# Antibody mutations at the surface of an acyl carrier protein

The target is an acyl carrier protein from Nostocales.

Target sequence: MSNAEQLNIERTVLELLEYFVCEAGQKPQLTDILIDDLKVDGDDFGMDFVLELQRKFQIKIPAKEWNEVFTVQDVVNLVKRFYQ

Starting antibody Fv, with each chain numbered sequentially: VH: EVQLVESGGGLVQPGGSLRLSCAASEITISNSYMRWVRQAPGKGLEWVSDIRFKDRTYYADSVKGRFSISRDNSKNTMYLQMSDLRAEDTAVYYCARVPPVFQPGREVWGQGTTVTVSS VL: DIQMTQSPASLSASVGDRVTISCQASQDSIFILNWYQHKPGRAPKLLIFDADILLTGVPSRFSGSGSGTHFTLTISSLQPEDIATYYCLQHDDYLVTFGGGTKVEIK

A model of the two together, with the target as the first chain:
Amino acid sequence: MSNAEQLNIERTVLELLEYFVCEAGQKPQLTDILIDDLKVDGDDFGMDFVLELQRKFQIKIPAKEWNEVFTVQDVVNLVKRFYQ
Amino acid sequence: EVQLVESGGGLVQPGGSLRLSCAASEITISNSYMRWVRQAPGKGLEWVSDIRFKDRTYYADSVKGRFSISRDNSKNTMYLQMSDLRAEDTAVYYCARVPPVFQPGREVWGQGTTVTVSS
Amino acid sequence: DIQMTQSPASLSASVGDRVTISCQASQDSIFILNWYQHKPGRAPKLLIFDADILLTGVPSRFSGSGSGTHFTLTISSLQPEDIATYYCLQHDDYLVTFGGGTKVEIK
Repeated sequence: MSNAEQLNIERTVLELLEYFVCEAGQKPQLTDILIDDLKVDGDDFGMDFVLELQRKFQIKIPAKEWNEVFTVQDVVNLVKRFYQ
Repeated sequence: EVQLVESGGGLVQPGGSLRLSCAASEITISNSYMRWVRQAPGKGLEWVSDIRFKDRTYYADSVKGRFSISRDNSKNTMYLQMSDLRAEDTAVYYCARVPPVFQPGREVWGQGTTVTVSS
Repeated sequence: DIQMTQSPASLSASVGDRVTISCQASQDSIFILNWYQHKPGRAPKLLIFDADILLTGVPSRFSGSGSGTHFTLTISSLQPEDIATYYCLQHDDYLVTFGGGTKVEIK
């Protein structure tokens, strides 16, 4: 995977998190913890982020794969695993 | 206990309007993904509408342009404003919290409210 | 739009029987396929999340399987309390579709 593809995945994940998950003015970072920093499991998370992520990259990520995802970096790494 | 309670159902004439409410207790619905589902007599369950993070809204084609989903965070209550009602809108309407991808066991449903559209 | 064809529309079986219900999608674009149990006068209840994840508190006799366009719900040993209508639900893009339902009765 090229450096340009890696940076595109990171940028896209951050942009989608900002749009679908973050509150107004909040900028997500790769080191952010989804539950604690972005409040994903505090009723703020929904399927829209996951669906748009899959659409943008033309991938299908089984819902069970999300059990091992804790940080924004983990989201990026998950996309890398399923992206060709 | 975590609870969703629908209200506002009733009898209405074709072309009329009605607003359904979904009051939540022991669960905060602000920014939660919330859903309306209906069941017409003798029919199966049909998705109607979602309200999602940042109040983004989505509708089934059968109701688009006629129904409007919203919520009032200060009252912890979701609404379905129904306009231009038709006989085929006759159903029991349920509200629900959409199952979160990471914690699907946190799904919650109300018990339903009945809407009858009849001359 | 994805249509979900659920079969059979109804079935009748004896206590202890193995019951299988299927859902067929018109396209291979489903993100999540869920199974619901709905009893008259009660709210629908989520049994299976994303094809095969059994929710806590749901009896282990329930299981789900499938991928792509074909999905099944199985009750390994039917019990009297399993009398209900069962629905699949799919979520693809931004839209949601239920199957037509399968009414399960005891002989």

Nothing was measured in a laboratory: both the structures and the effect of each change come from computation.

## Variant 1

Heavy R52K + heavy K54I + light Y94R was strongly disfavored by the calculation, relative to the starting antibody, which remained the parent. In that parent, heavy R52 formed a salt bridge with target D48, heavy K54 hydrogen-bonded to the backbone of target Y19 and C22, and light Y94 to target E52. Isoleucine cannot donate a side-chain hydrogen bond, and lysine offers fewer bonding geometries than arginine. The variant could not be placed reliably on the target, however, so its contacts were unknown.

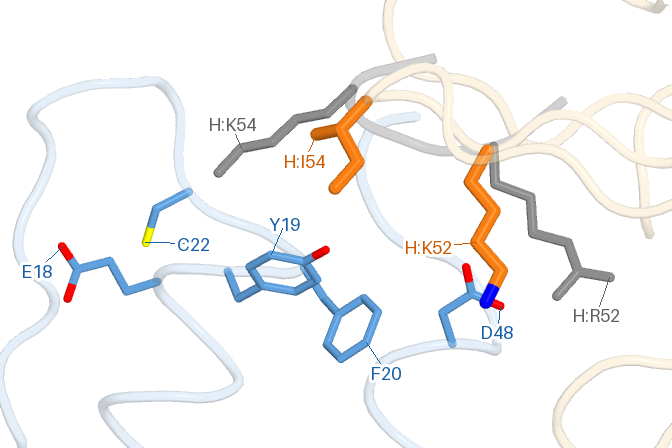
Heavy K54I and R52K, laid onto the parent's pose near target Y19, C22 and D48, with old side chains gray, new ones orange and target residues blue. Each close-up shows one of several predicted models, with close polar atoms joined by dashes; some don't hold up in repeat predictions, and the text doesn't count them.

## Variant 2

Heavy F102W was computed to be favorable and became the parent. The phenylalanine, in CDR-H3, had rested against target V40, F45 and W66. Tryptophan kept F45 and W66 and exchanged V40 for G46. Glycine leaves the helix backbone exposed, and the broad indole ring probably covered that surface better.

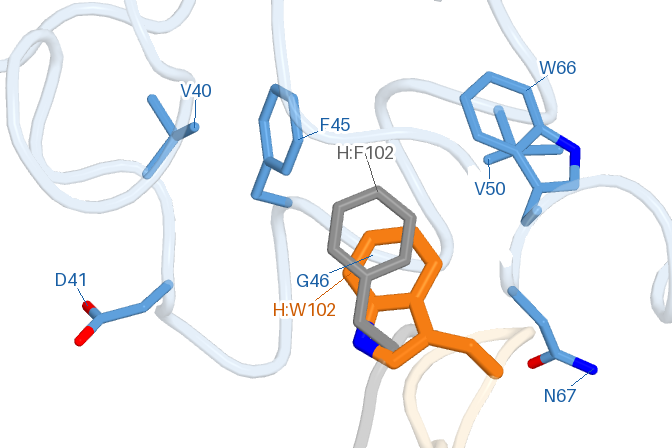
Heavy F102W with target V40, F45, G46 and W66.

## Variant 3

Heavy R56K + heavy W102Y + light S29G was predicted to be very damaging. Heavy K56 stayed against target Y19 but lacked the arginine's hydrogen bond to it and its salt bridges to D48 and E52. Heavy Y102 retained target W66 and hydrogen-bonded to the G42 backbone, but left F45 and G46. Light S29 had only grazed target K60. Conserving charge and aromatic character had not conserved the contacts, and the parent was kept.

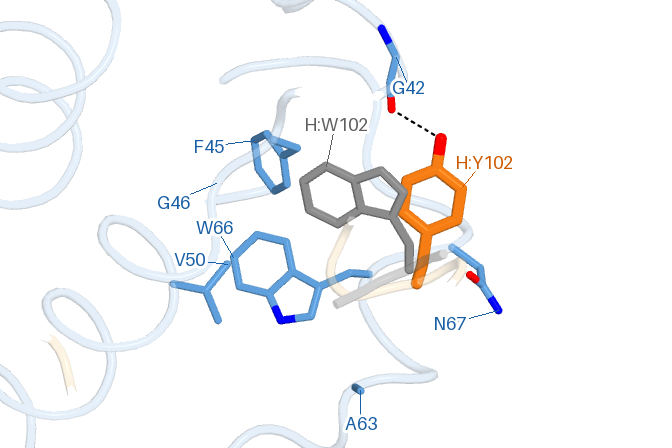
Heavy W102Y with target G42, F45, G46 and W66.

## Variant 4

The calculation weighed heavily against heavy F53L + light I30V + light I53F, and it was dropped. Heavy F53, in CDR-H2, had spanned target Y19, F20 and D44, with a backbone hydrogen bond to D48; leucine reached only F20. Light V30 lost the backbone hydrogen bond to target K60, while light F53 merely brushed N67. The smaller side chains may have seated their loops less well, though neither was tested alone.

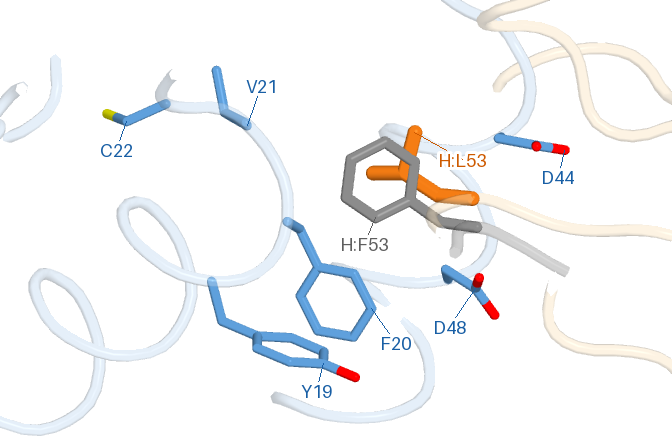
Heavy F53L with target Y19, F20, D44 and D48.

## Variant 5

Heavy N31Y + heavy K54I + light D50R was expected to hurt severely and was set aside. No dependable model of the complex emerged. In the parent, heavy N31 had skimmed target D44, heavy K54 had bonded to the Y19 backbone, and light D50, in CDR-L2, to the A63 backbone. Arginine cannot replace aspartate as a hydrogen-bond acceptor, and it would bring positive charge near target K60 and K64, which may have contributed.

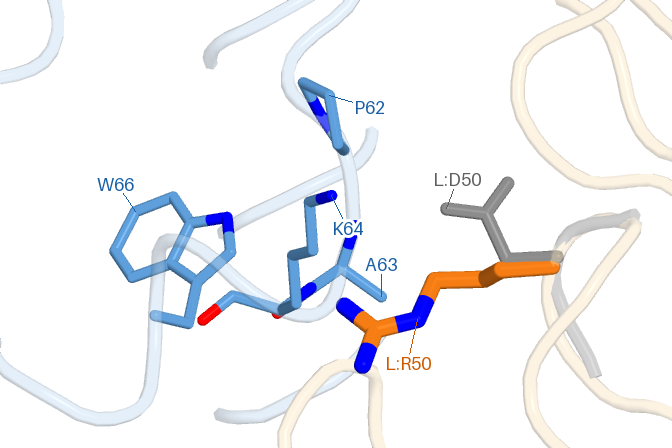
Light D50R, laid onto the parent's pose beside target P62, A63 and K64.

## Variant 6

Heavy R97G was computed to be unfavorable, so the arginine stayed. From the base of CDR-H3, it had formed a salt bridge with target D43, whereas glycine made no lasting contact. Heavy R56 also lost its salt bridges to target D48 and E52. The cost probably reflected the missing charge pair, perhaps together with a looser loop.

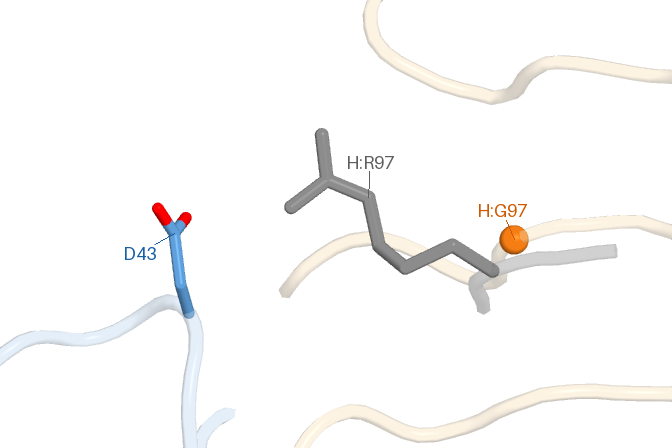
Heavy R97G with target D43.

## Variant 7

For heavy R52S + heavy P99L + light F31Y, the prediction was strongly unfavorable, leaving the parent unchanged. Heavy S52 could hydrogen-bond to target D48 but could not pair with its charge, and heavy R56 lost its bridge to D48 too. Light F31 had lain across target L51, Q54, R55 and K60; tyrosine kept only a glancing contact with K60. Heavy position 99 stayed marginal to target M47. Lost charge pairing and lost packing were both plausible causes.

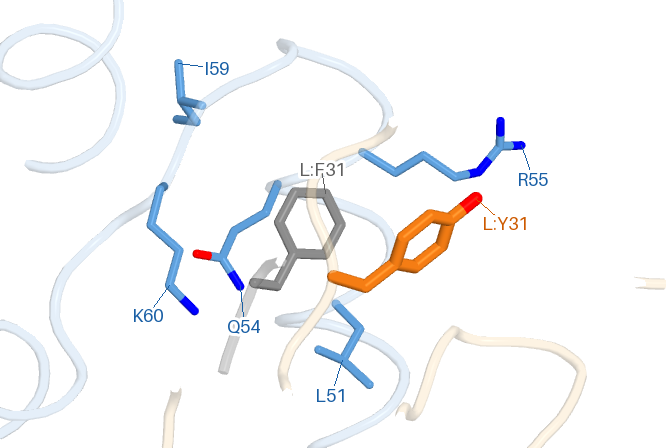
Light F31Y with target L51, Q54, R55 and K60.

## Variant 8

Heavy S30G + light D93S was favored by the calculation and carried forward. Heavy position 30 had no persistent target contact before or after, and light position 93, in CDR-L3, lay against target R55 in both models. Elsewhere, heavy P100 gained target G42, and light I30 gained Q54 and Q58, while light F31 left L51 and Q54. Removing an acid near target E52 may have eased repulsion, but the contacts offered no clear explanation.

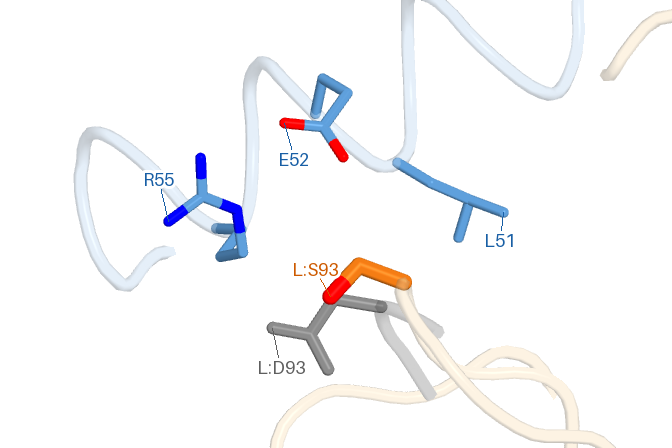
Light D93S with target L51, E52 and R55.

## Variant 9

Heavy W102A + light I53Y + light Y94D was predicted to be damaging and was not retained. Heavy A102 still touched target W66 but no longer covered G42 and G46. Light Y53 lost the isoleucine's contact with target A63. Light Y94 had leaned on and hydrogen-bonded to target R55, yet aspartate, despite its complementary charge, did not engage it. A new salt bridge from heavy R97 to target D44 apparently did not repay the lost packing.

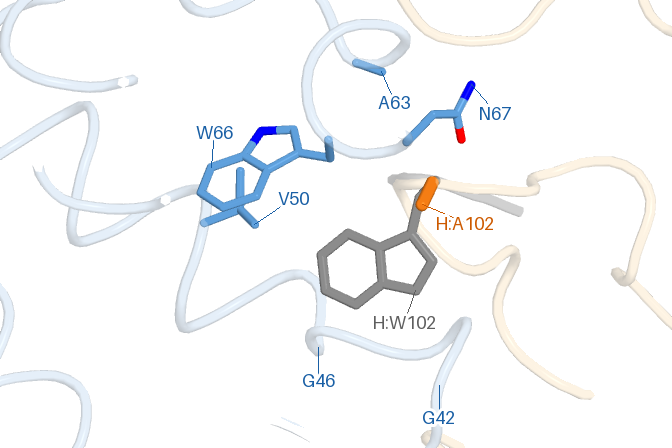
Heavy W102A with target G42, G46 and W66.

## Variant 10

Heavy R52K + heavy F53V + light H91W was sharply disfavored by the calculation, and the parent stood. Heavy K52 preserved the salt bridge to target D48. Heavy V53, however, touched target D44 instead of F20, and light W91 kept M47 but lost L51. The retained charge pair suggested that these hydrophobic losses mattered more, although the mutations were not separated.

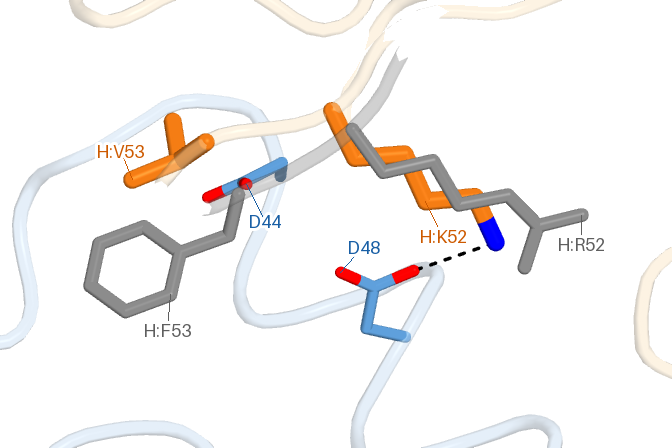
Heavy F53V and R52K near target D44 and D48, with the parent laid onto the variant's pose.

## Variant 11

Heavy D55G + light H91E + light S93H was predicted to be advantageous and became the parent. Serine at light 93 had touched only target R55; histidine also lay against L51 and E52 and hydrogen-bonded to E52. Light E91 kept target M47 while giving up L51.

Heavy position 55 made no stable contact, but nearby heavy F53 gained a backbone hydrogen bond to target Y19, and heavy S32 bonded to D44. The histidine's wider reach and the removal of an acid from a loop facing an acidic surface were both possible contributors.

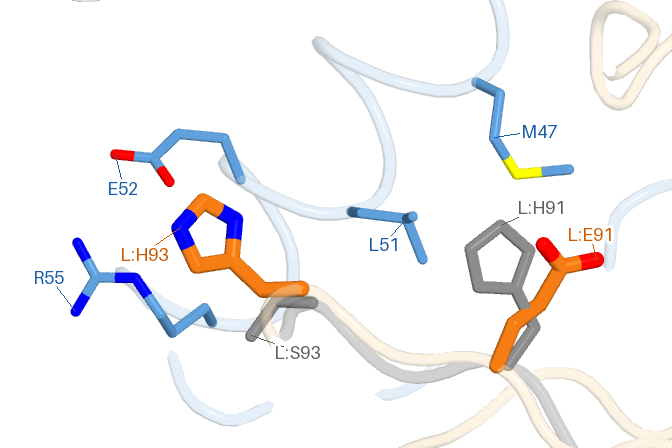
Light S93H and H91E with target M47, L51, E52 and R55.

## Variant 12

On its own, heavy W102H was computed to be highly unfavorable, and tryptophan was kept. Histidine touched target G42 and W66 but lost F45 and G46. The hydrogen bonds from heavy S32 to target D44 and from heavy F53 to Y19 also disappeared. A small, polar ring seemed a poor substitute for indole on this nonpolar patch.

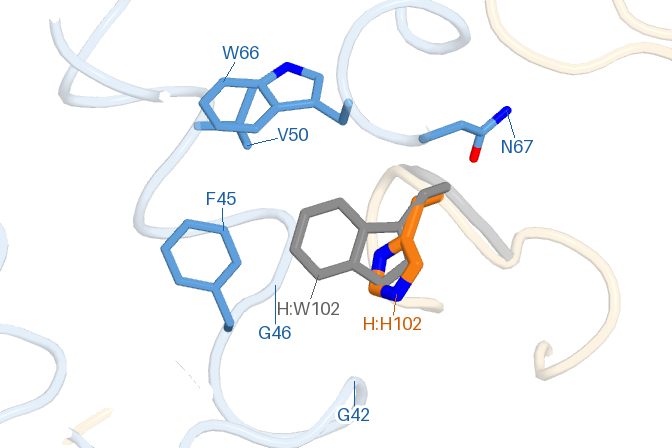
Heavy W102H with target G42, F45, G46 and W66.

## Variant 13

Heavy R56L + heavy R106F + light I53R was expected to hurt greatly and was discarded. The salt bridges from heavy R56 to target D48 and from heavy R106 to D43 vanished, as did the contact of light I53 with A63. The antibody adopted a different pose, with heavy L56 against target E15 and E18 and the other new side chains disengaged. The original arginines had probably helped fix its orientation.

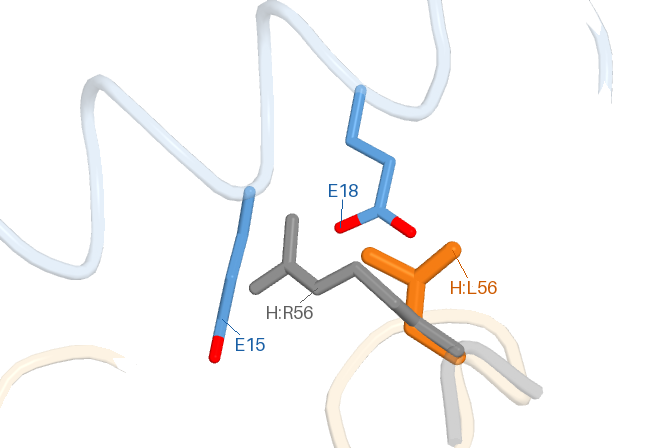
Heavy R56L near target E15 and E18, with the parent laid onto the variant's pose.

## Variant 14

The calculation strongly disfavored heavy Y33W + light I30W + light H93K, so the parent was retained. Heavy W33 kept the tyrosine's contacts with target M47, D48 and L51. Light W30 still lay along target Q58, I59 and K60, and added R55 and a backbone hydrogen bond to Q54. Light K93 formed a salt bridge with target E52 but left L51. These local changes did not explain so large a penalty. Added bulk may have displaced CDR-H2, where heavy R52 left target D48 and heavy F53 lost its backbone hydrogen bonds.

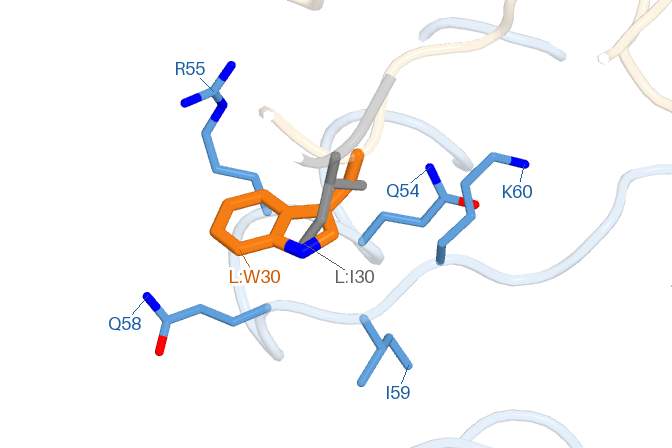
Light I30W with target Q54, R55, Q58, I59 and K60.

## Variant 15

Heavy F53R + light H93R was predicted to be severely damaging and was not adopted. Both arginines found acidic partners: heavy R53 paired with target D44, and light R93 with D48 and E52. But heavy R53 gave up the phenylalanine's packing against target Y19 and F20 and its backbone hydrogen bonds, while heavy N31 and S32 lost D44. The new salt bridges apparently could not replace that close fit.

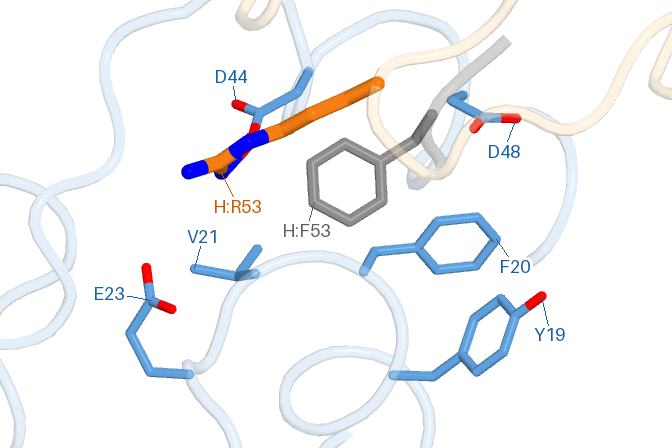
Heavy F53R with target Y19, F20, D44 and D48.

## What the target wants from a binder

The best design was variant 11, carrying heavy S30G + D55G + F102W and light H91E + D93H. It was computed to be far more favorable than the start, with a confidently modelled interface.

Final sequence: VH: EVQLVESGGGLVQPGGSLRLSCAASEITIGNSYMRWVRQAPGKGLEWVSDIRFKGRTYYADSVKGRFSISRDNSKNTMYLQMSDLRAEDTAVYYCARVPPVWQPGREVWGQGTTVTVSS VL: DIQMTQSPASLSASVGDRVTISCQASQDSIFILNWYQHKPGRAPKLLIFDADILLTGVPSRFSGSGSGTHFTLTISSLQPEDIATYYCLQEDHYLVTFGGGTKVEIK

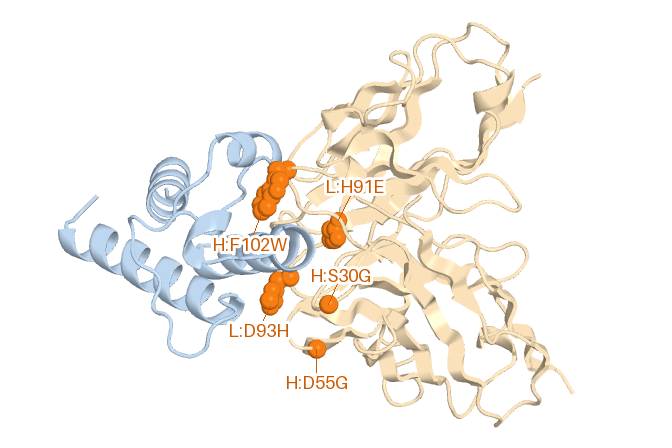
The final complex, with the target pale blue, the binder pale orange and side chains that differ from the start as orange spheres.

The predictions favored tryptophan at heavy 102, over target F45, G46 and W66, and arginine at heavy 97, opposite target D43. These preferences had the firmest support, because single mutations tested them.

Evidence from combined mutations also favored arginines at heavy 52, 56 and 106 for target D48 and D43, phenylalanine at heavy 53 for target Y19 and F20, and histidine at light 93 for target L51, E52 and R55. Target backbone groups were met by a donor, heavy K54, at Y19 and an acceptor, light D50, at A63. Heavy Y33 and V101 supplied nonpolar cover for target M47, as light I30 did for Q54 to K60.

The predictions argued against smaller side chains at heavy 102 or 53, removing the arginines that faced target acids, and adding bulk or charge at the expense of existing packing. Even on this acidic target, extra salt bridges were not enough to make a variant favorable.